# A nanobody against Streptomyces RelE

A lone tryptophan on a strand stands out in an otherwise helical site on Streptomyces RelE, the mRNA-degrading toxin of the RelBE toxin-antitoxin system. The binder facing this site is a nanobody (VHH). All structures and changes in binding described here are computed, with none measured.

Target sequence: MSQVIWERAAKNALTRYTKDDPAGVDQVLDSVNLLPRDPRPSGALDCGGGKYRIHVGRYRVWYTIRQNKPVVIAIDLVGRVR

Starting nanobody: QVQLVESGGGLVQPGGSLRLSCAASGFTFSEHMMTWVRQAPGKGPEWIAVIAASGLILRTDSTKGRFTISRDNAKNTLYLQMTSLKPEDTALYYCAKYSSGGGGKIYRGPGTQVTVSS

Structure prediction before any mutation:
Amino acid sequence: MSQVIWERAAKNALTRYTKDDPAGVDQVLDSVNLLPRDPRPSGALDCGGGKYRIHVGRYRVWYTIRQNKPVVIAIDLVGRVR
Amino acid sequence: QVQLVESGGGLVQPGGSLRLSCAASGFTFSEHMMTWVRQAPGKGPEWIAVIAASGLILRTDSTKGRFTISRDNAKNTLYLQMTSLKPEDTALYYCAKYSSGGGGKIYRGPGTQVTVSS
């Protein structure tokens, strides 16, 4: 039933960021949960090859739209801007 | 008004198990990420695990998979199942939630003491 898959690198990054910024991580999780309903939100950067990036607060989230029927979103990486 | 109340702590022998509970009220529990934190005497707080509203679980490596976070949204309750307890797990354990909309405000309970000793 999950429409979002967390790749290991992204999950590891969230774990590190949760230690000092749980509120920011919560915002990332909320934004990512919306992606299956809106895979290309107005702020998303098209990185080519089915890959996209969004900004959530001080975080950048890279993801891949793997399928369109049903939509499956793979979260490839999460980074924090300084 | 957000209220979090922990229970289930106590004195346990090394190798034992405990299940901690955190009763929540004053907010829509099912919509929020919930967190377990512990604080040992003379040390700063140590983040243990979170469970997102989606069910995604993130855990600290320091507990080596011995602790399992879960939630029951129908009962507005967060759980921490602890197994293979060690003396270094002795700490005050509390649950926490962070404010929606950012800002970093933390709501926590008073905590429940876990003491692991022979």

Numbering is sequential along each chain and follows no antibody scheme. Each round makes one substitution in the best design so far, initially the starting nanobody.

## The CDR1 and CDR2 loops

Round 1. Binder Met33, in CDR1, rests against target Pro22 and Asp26. What does Met33→Tyr do?

Prediction: A large loss in binding. The variant cannot be placed reliably on the target, so its contacts are unknown. A rigid ring may not fit where the flexible methionine does.

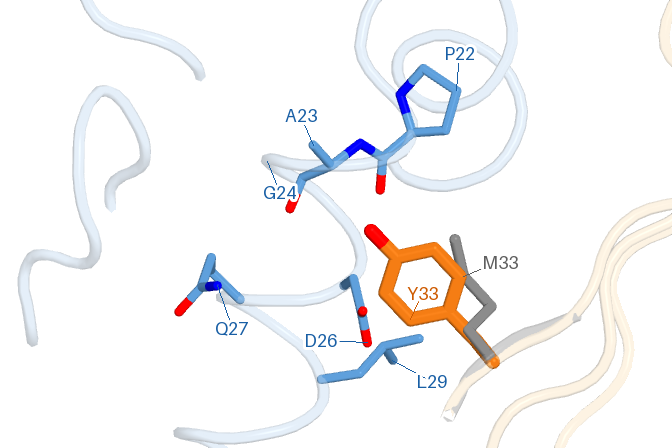
Met33→Tyr overlaid on the earlier pose near target Pro22, Asp26 and Leu29, with the old side chain gray, the new one orange and target residues blue. In every panel, a dashed line is a polar contact in that particular model; the text follows the consensus of the predictions, so the two can differ.

Round 2. Binder Ser54, in CDR2, only grazes target Asn33. How does Ser54→Asp fare?

Prediction: The variant is expected to be a much weaker binder. No dependable arrangement of the complex emerges. One possibility is that a negative charge is unwelcome near a target surface that already carries Asp26 and Asp30.

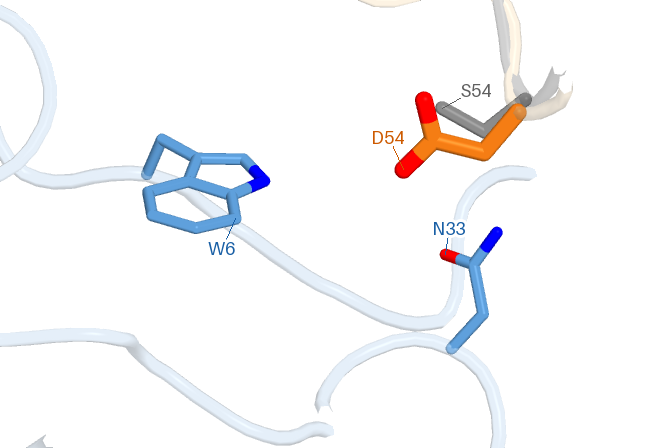
Ser54→Asp overlaid on the earlier pose, with target Trp6 and Asn33.

Round 3. What if the same serine, lightly touching target Asn33, undergoes Ser54→Ile?

Prediction: A loss, though a smaller one than with aspartate. The binding geometry is uncertain, but a branched, nonpolar side chain may be a poor neighbour for the target's polar amide.

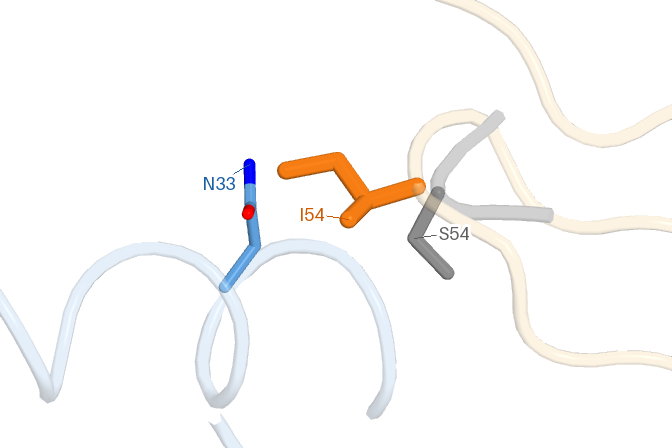
Ser54→Ile beside target Asn33.

Round 4. Binder Val50, also in CDR2, lies against target Thr18. What follows from Val50→Ser?

Prediction: A large gain, and the Ser50 variant becomes the best design so far. Serine hardly reaches Thr18, so direct contact does not explain the result. A smaller, polar side chain may let the surrounding surfaces settle together more comfortably.

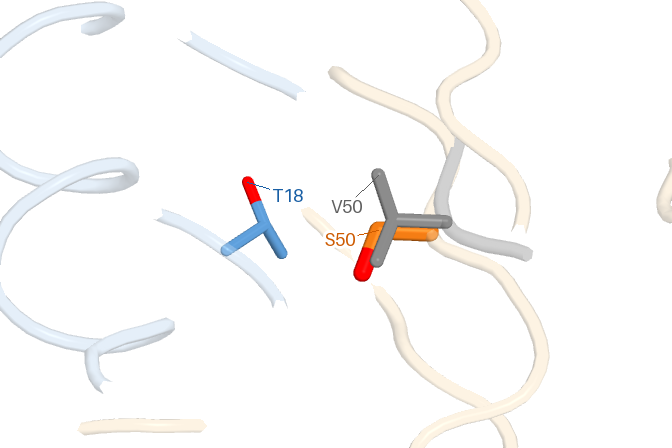
Val50→Ser beside target Thr18.

## CDR3 against target Pro22 and Ala23

Round 5. Binder Tyr98, in CDR3, covers target Pro22 and Ala23. What is the effect of Tyr98→Gly?

Prediction: The substitution is predicted to be strongly deleterious. The nanobody no longer has a well-defined position on the target. Glycine removes the side chain and loosens the backbone, and either could be responsible.

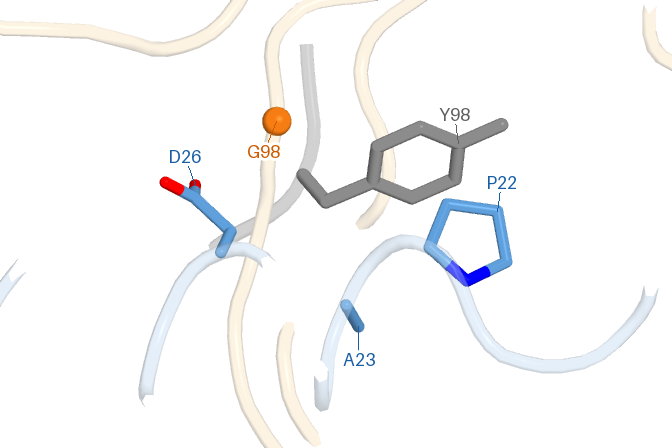
Tyr98→Gly overlaid on the earlier pose, with target Pro22, Ala23 and Asp26.

Round 6. Tyr98→Asn replaces the ring over target Pro22 and Ala23 with a small amide. How does binding respond?

Prediction: This design is expected to be a weaker binder, though it loses less than the glycine variant. Asn98 still meets Pro22 and Ala23, but probably offers them less surface than the broad ring does.

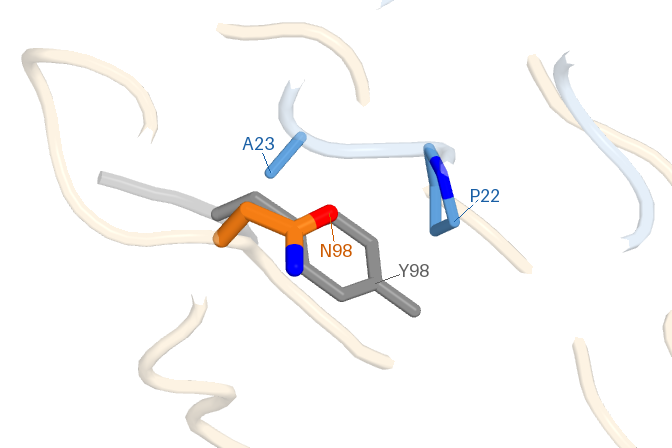
Tyr98→Asn with target Pro22 and Ala23.

Round 7. What happens when Tyr98→Leu exchanges that ring on target Pro22 and Ala23 for an aliphatic side chain?

Prediction: A large loss. Leu98 stays against Pro22 but gives up Ala23, and the nanobody shifts on the target. Hydrophobicity alone seems insufficient, perhaps because a forked side chain cannot reproduce a flat aromatic face.

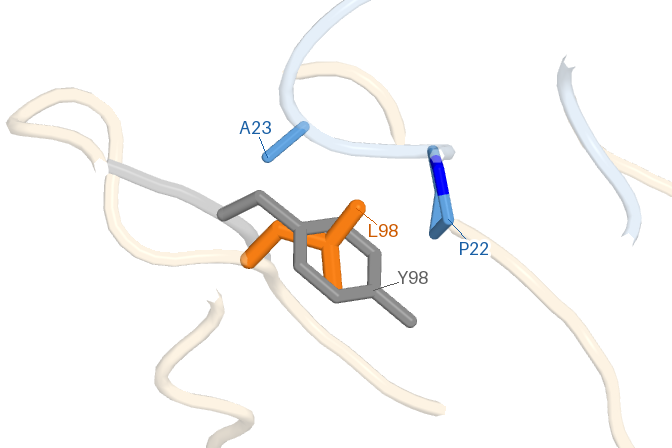
Tyr98→Leu with target Pro22 and Ala23.

## The target's helical face and Trp6

Round 8. Binder Ser50 makes only glancing contact with target Thr18. What does Ser50→Gln bring?

Prediction: Much weaker binding is expected. There is no trustworthy model of the new contacts. Since serine outperforms both valine and glutamine, space at this position is probably limited.

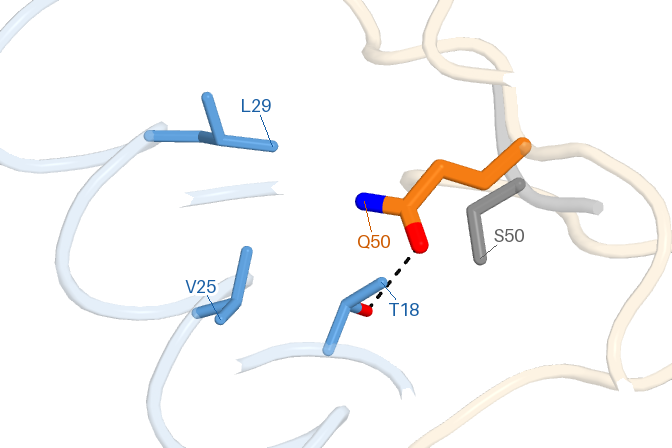
Ser50→Gln with target Thr18, Val25 and Leu29.

Round 9. In the best design so far, CDR2 residue Leu58 sits against target Leu14. How does Leu58→Phe compare?

Prediction: It is predicted to be highly deleterious. Phe58 keeps Leu14 and also reaches target Thr15 and Leu29, so the contacts alone do not account for the loss. The larger ring may disturb the fit nearby, a reminder that touching more of the target need not help.

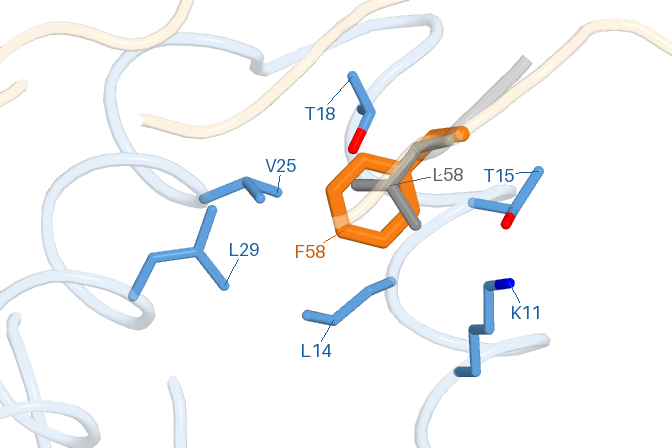
Leu58→Phe among target residues including Leu14, Thr15 and Leu29.

Round 10. With Ser50 now in the binder, Met33 still leans on target Pro22 and Asp26. What does Met33→Tyr do in this setting?

Prediction: Once more, a large loss. As in round 1, the complex has no convincing geometry. The difficulty appears to lie with tyrosine at this position, whether binder residue 50 is valine or serine.

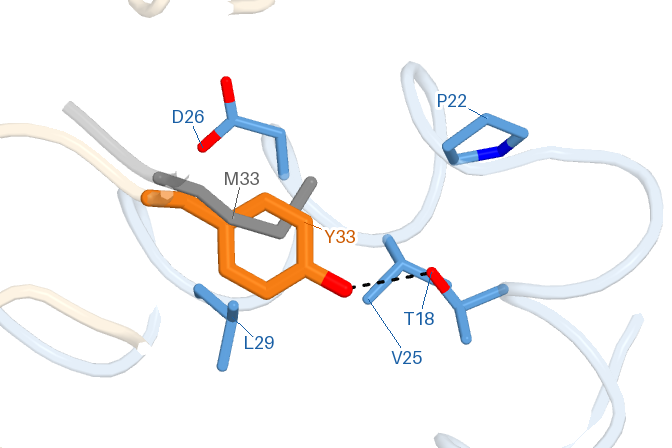
Met33→Tyr with target Thr18, Pro22, Val25, Asp26 and Leu29.

Round 11. Binder Leu56, in CDR2, nestles against target Trp6 and Lys11. What comes of Leu56→Asp?

Prediction: A far weaker binder is expected. Its placement is too doubtful to show any salt bridge to Lys11. Leucine probably suits the tryptophan ring and the hydrocarbon stem of the lysine, surfaces that a short, charged side chain would cover poorly.

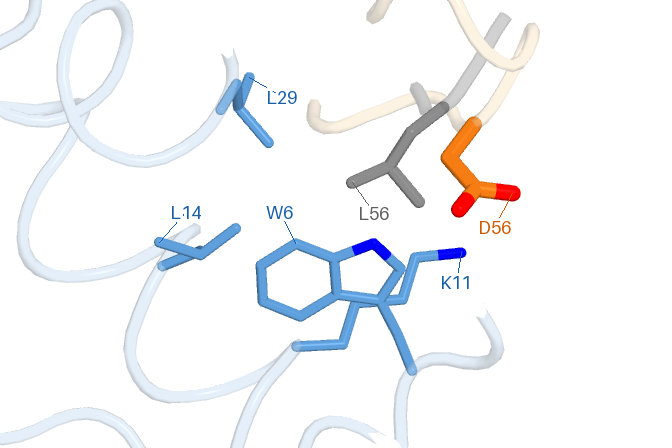
Leu56→Asp with target Trp6, Lys11, Leu14 and Leu29.

Round 12. Met33→Lys puts a positive charge where the binder's methionine meets target Pro22 and Asp26. What is the result?

Prediction: A large loss. No reliable structure supports a pairing with Asp26. The long lysine may be unable to position its charge well enough to repay the cost of shedding water.

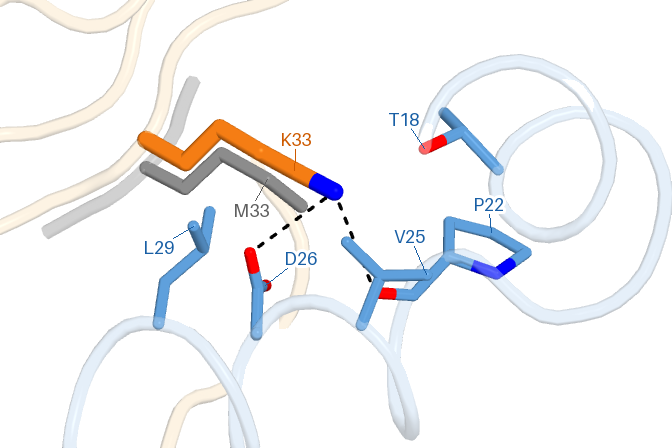
Met33→Lys near target Pro22, Asp26 and Leu29.

Round 13. What about Met33→Ile, which keeps the binder residue facing target Pro22 and Asp26 nonpolar?

Prediction: This too is predicted to be strongly deleterious. The new contacts remain unresolved. Isoleucine branches next to the backbone and may crowd a spot that accommodates unbranched methionine.

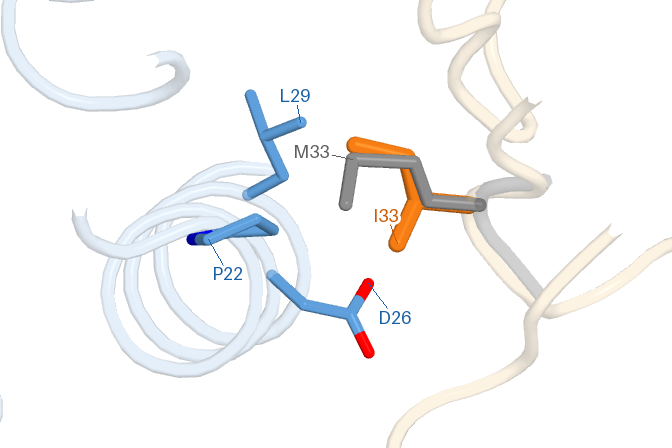
Met33→Ile with target Pro22, Asp26 and Leu29.

Round 14. Binder Leu56 adjoins target Trp6 and Lys11. How does Leu56→Trp affect the design?

Prediction: Binding is expected to weaken greatly. The variant finds no clear seat on the target, plausibly because the indole is too bulky. Together with the aspartate result, this suggests that both size and nonpolar character matter here.

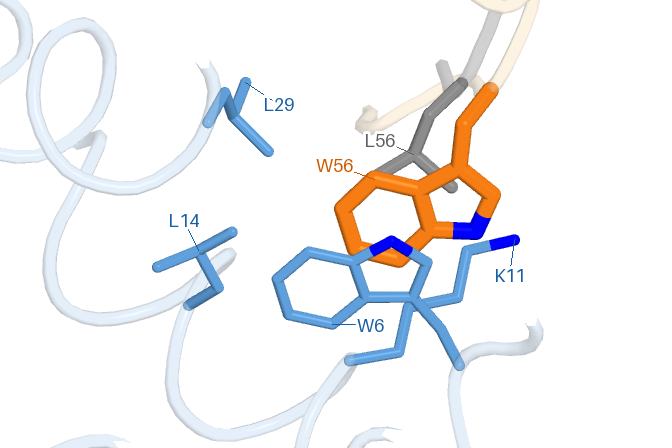
Leu56→Trp with target Trp6, Lys11, Leu14 and Leu29.

## The target surface from Pro22 to Asn33

Round 15. Binder Tyr98 spans target Pro22 and Ala23. Where does Tyr98→Val lead?

Prediction: To a large loss. Val98 still touches Pro22 and Ala23, so keeping the same partners is not enough. Valine and leucine both fare worse than asparagine, hinting that a flat or polar group, both of which tyrosine supplies, suits this position.

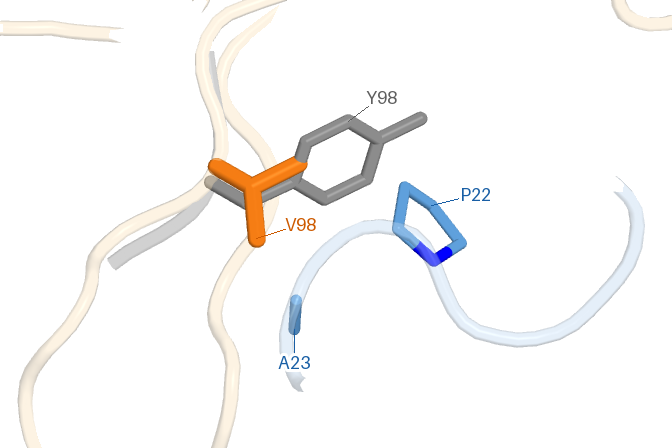
Tyr98→Val with target Pro22 and Ala23.

Round 16. Binder Met33 lies along target Pro22 and Asp26. What does Met33→Asn change?

Prediction: The substitution is predicted to be beneficial, and Asn33 joins Ser50 in the best design so far. The asparagine leaves Pro22, hydrogen-bonds to target Asp26 and Asp30, and rests against Leu29. Its short, neutral amide probably presents hydrogen-bond donors to the carboxylates at a distance that tyrosine and lysine cannot match, while methionine and isoleucine have no side-chain donor. Binder Tyr98 also gains contact with Asp26, which may contribute.

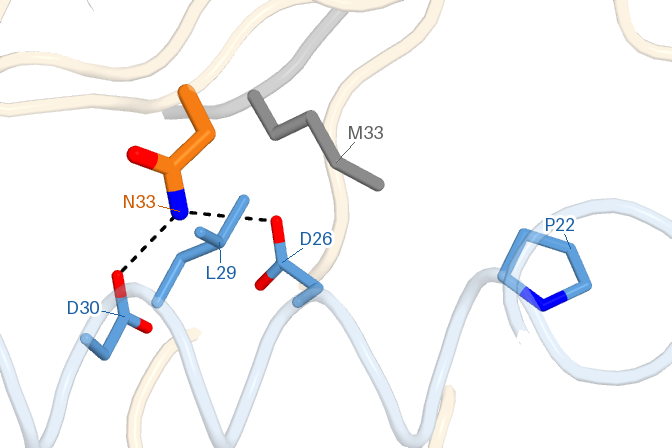
Met33→Asn with target Pro22, Asp26, Leu29 and Asp30.

Round 17. Binder Ser54 just brushes target Asn33. What is the effect of Ser54→Gln?

Prediction: It is predicted to be neutral, and Ser54 stays. Gln54 skims target Trp6, Leu29 and Asn33, apparently too lightly to matter. Unlike aspartate or isoleucine, it is both uncharged and polar, which may be why it is tolerated.

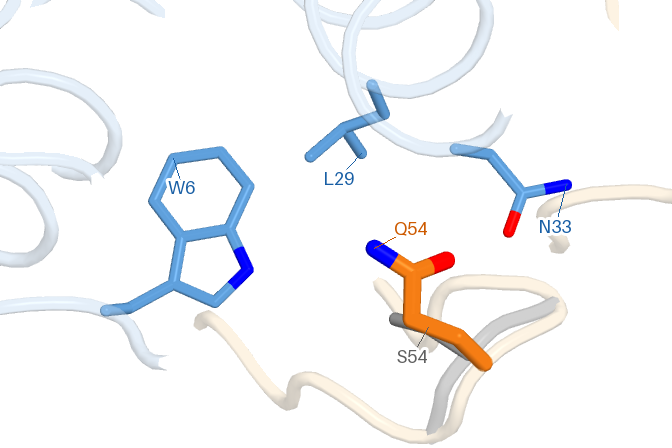
Ser54→Gln with target Trp6, Leu29 and Asn33.

## The whole interface

The best design overall carries Val50→Ser and Met33→Asn. It is expected to be a much stronger binder than the starting nanobody, although its interface is modelled with only moderate confidence.

Final nanobody: QVQLVESGGGLVQPGGSLRLSCAASGFTFSEHNMTWVRQAPGKGPEWIASIAASGLILRTDSTKGRFTISRDNAKNTLYLQMTSLKPEDTALYYCAKYSSGGGGKIYRGPGTQVTVSS

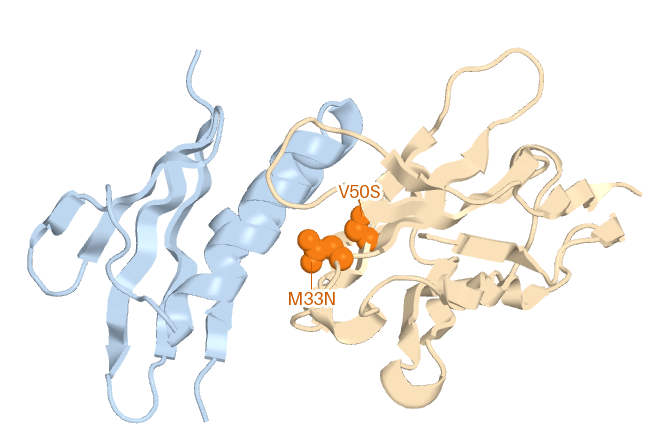
The final complex, with the target pale blue, the binder pale orange and the substituted side chains, Asn33 and Ser50, as orange spheres.

The predictions favor a binder that combines compact polar residues with closely fitted nonpolar ones. At binder position 33, they favor a short amide that can hydrogen-bond to target Asp26 and Asp30. At position 50, opposite target Thr18, small serine does best of the residues tried.

The nonpolar contacts come from binder Leu56 on target Trp6 and Lys11, binder Leu58 on target Leu14, and binder Tyr98 across target Pro22, Ala23 and Asp26. The framework also takes part, with Trp47 against target Thr15, Thr18 and Lys19, and Asp61 in a salt bridge with Lys19, though neither position is varied here. Binder position 54 is peripheral and accepts serine or glutamine.

In the binder, the predictions argue against tyrosine, lysine or isoleucine at 33, larger side chains at 50, aspartate or isoleucine at 54, and aspartate at 56. They favor keeping the leucines at 56 and 58 over enlarging them to aromatics, and keeping the ring at 98 over every smaller replacement tried.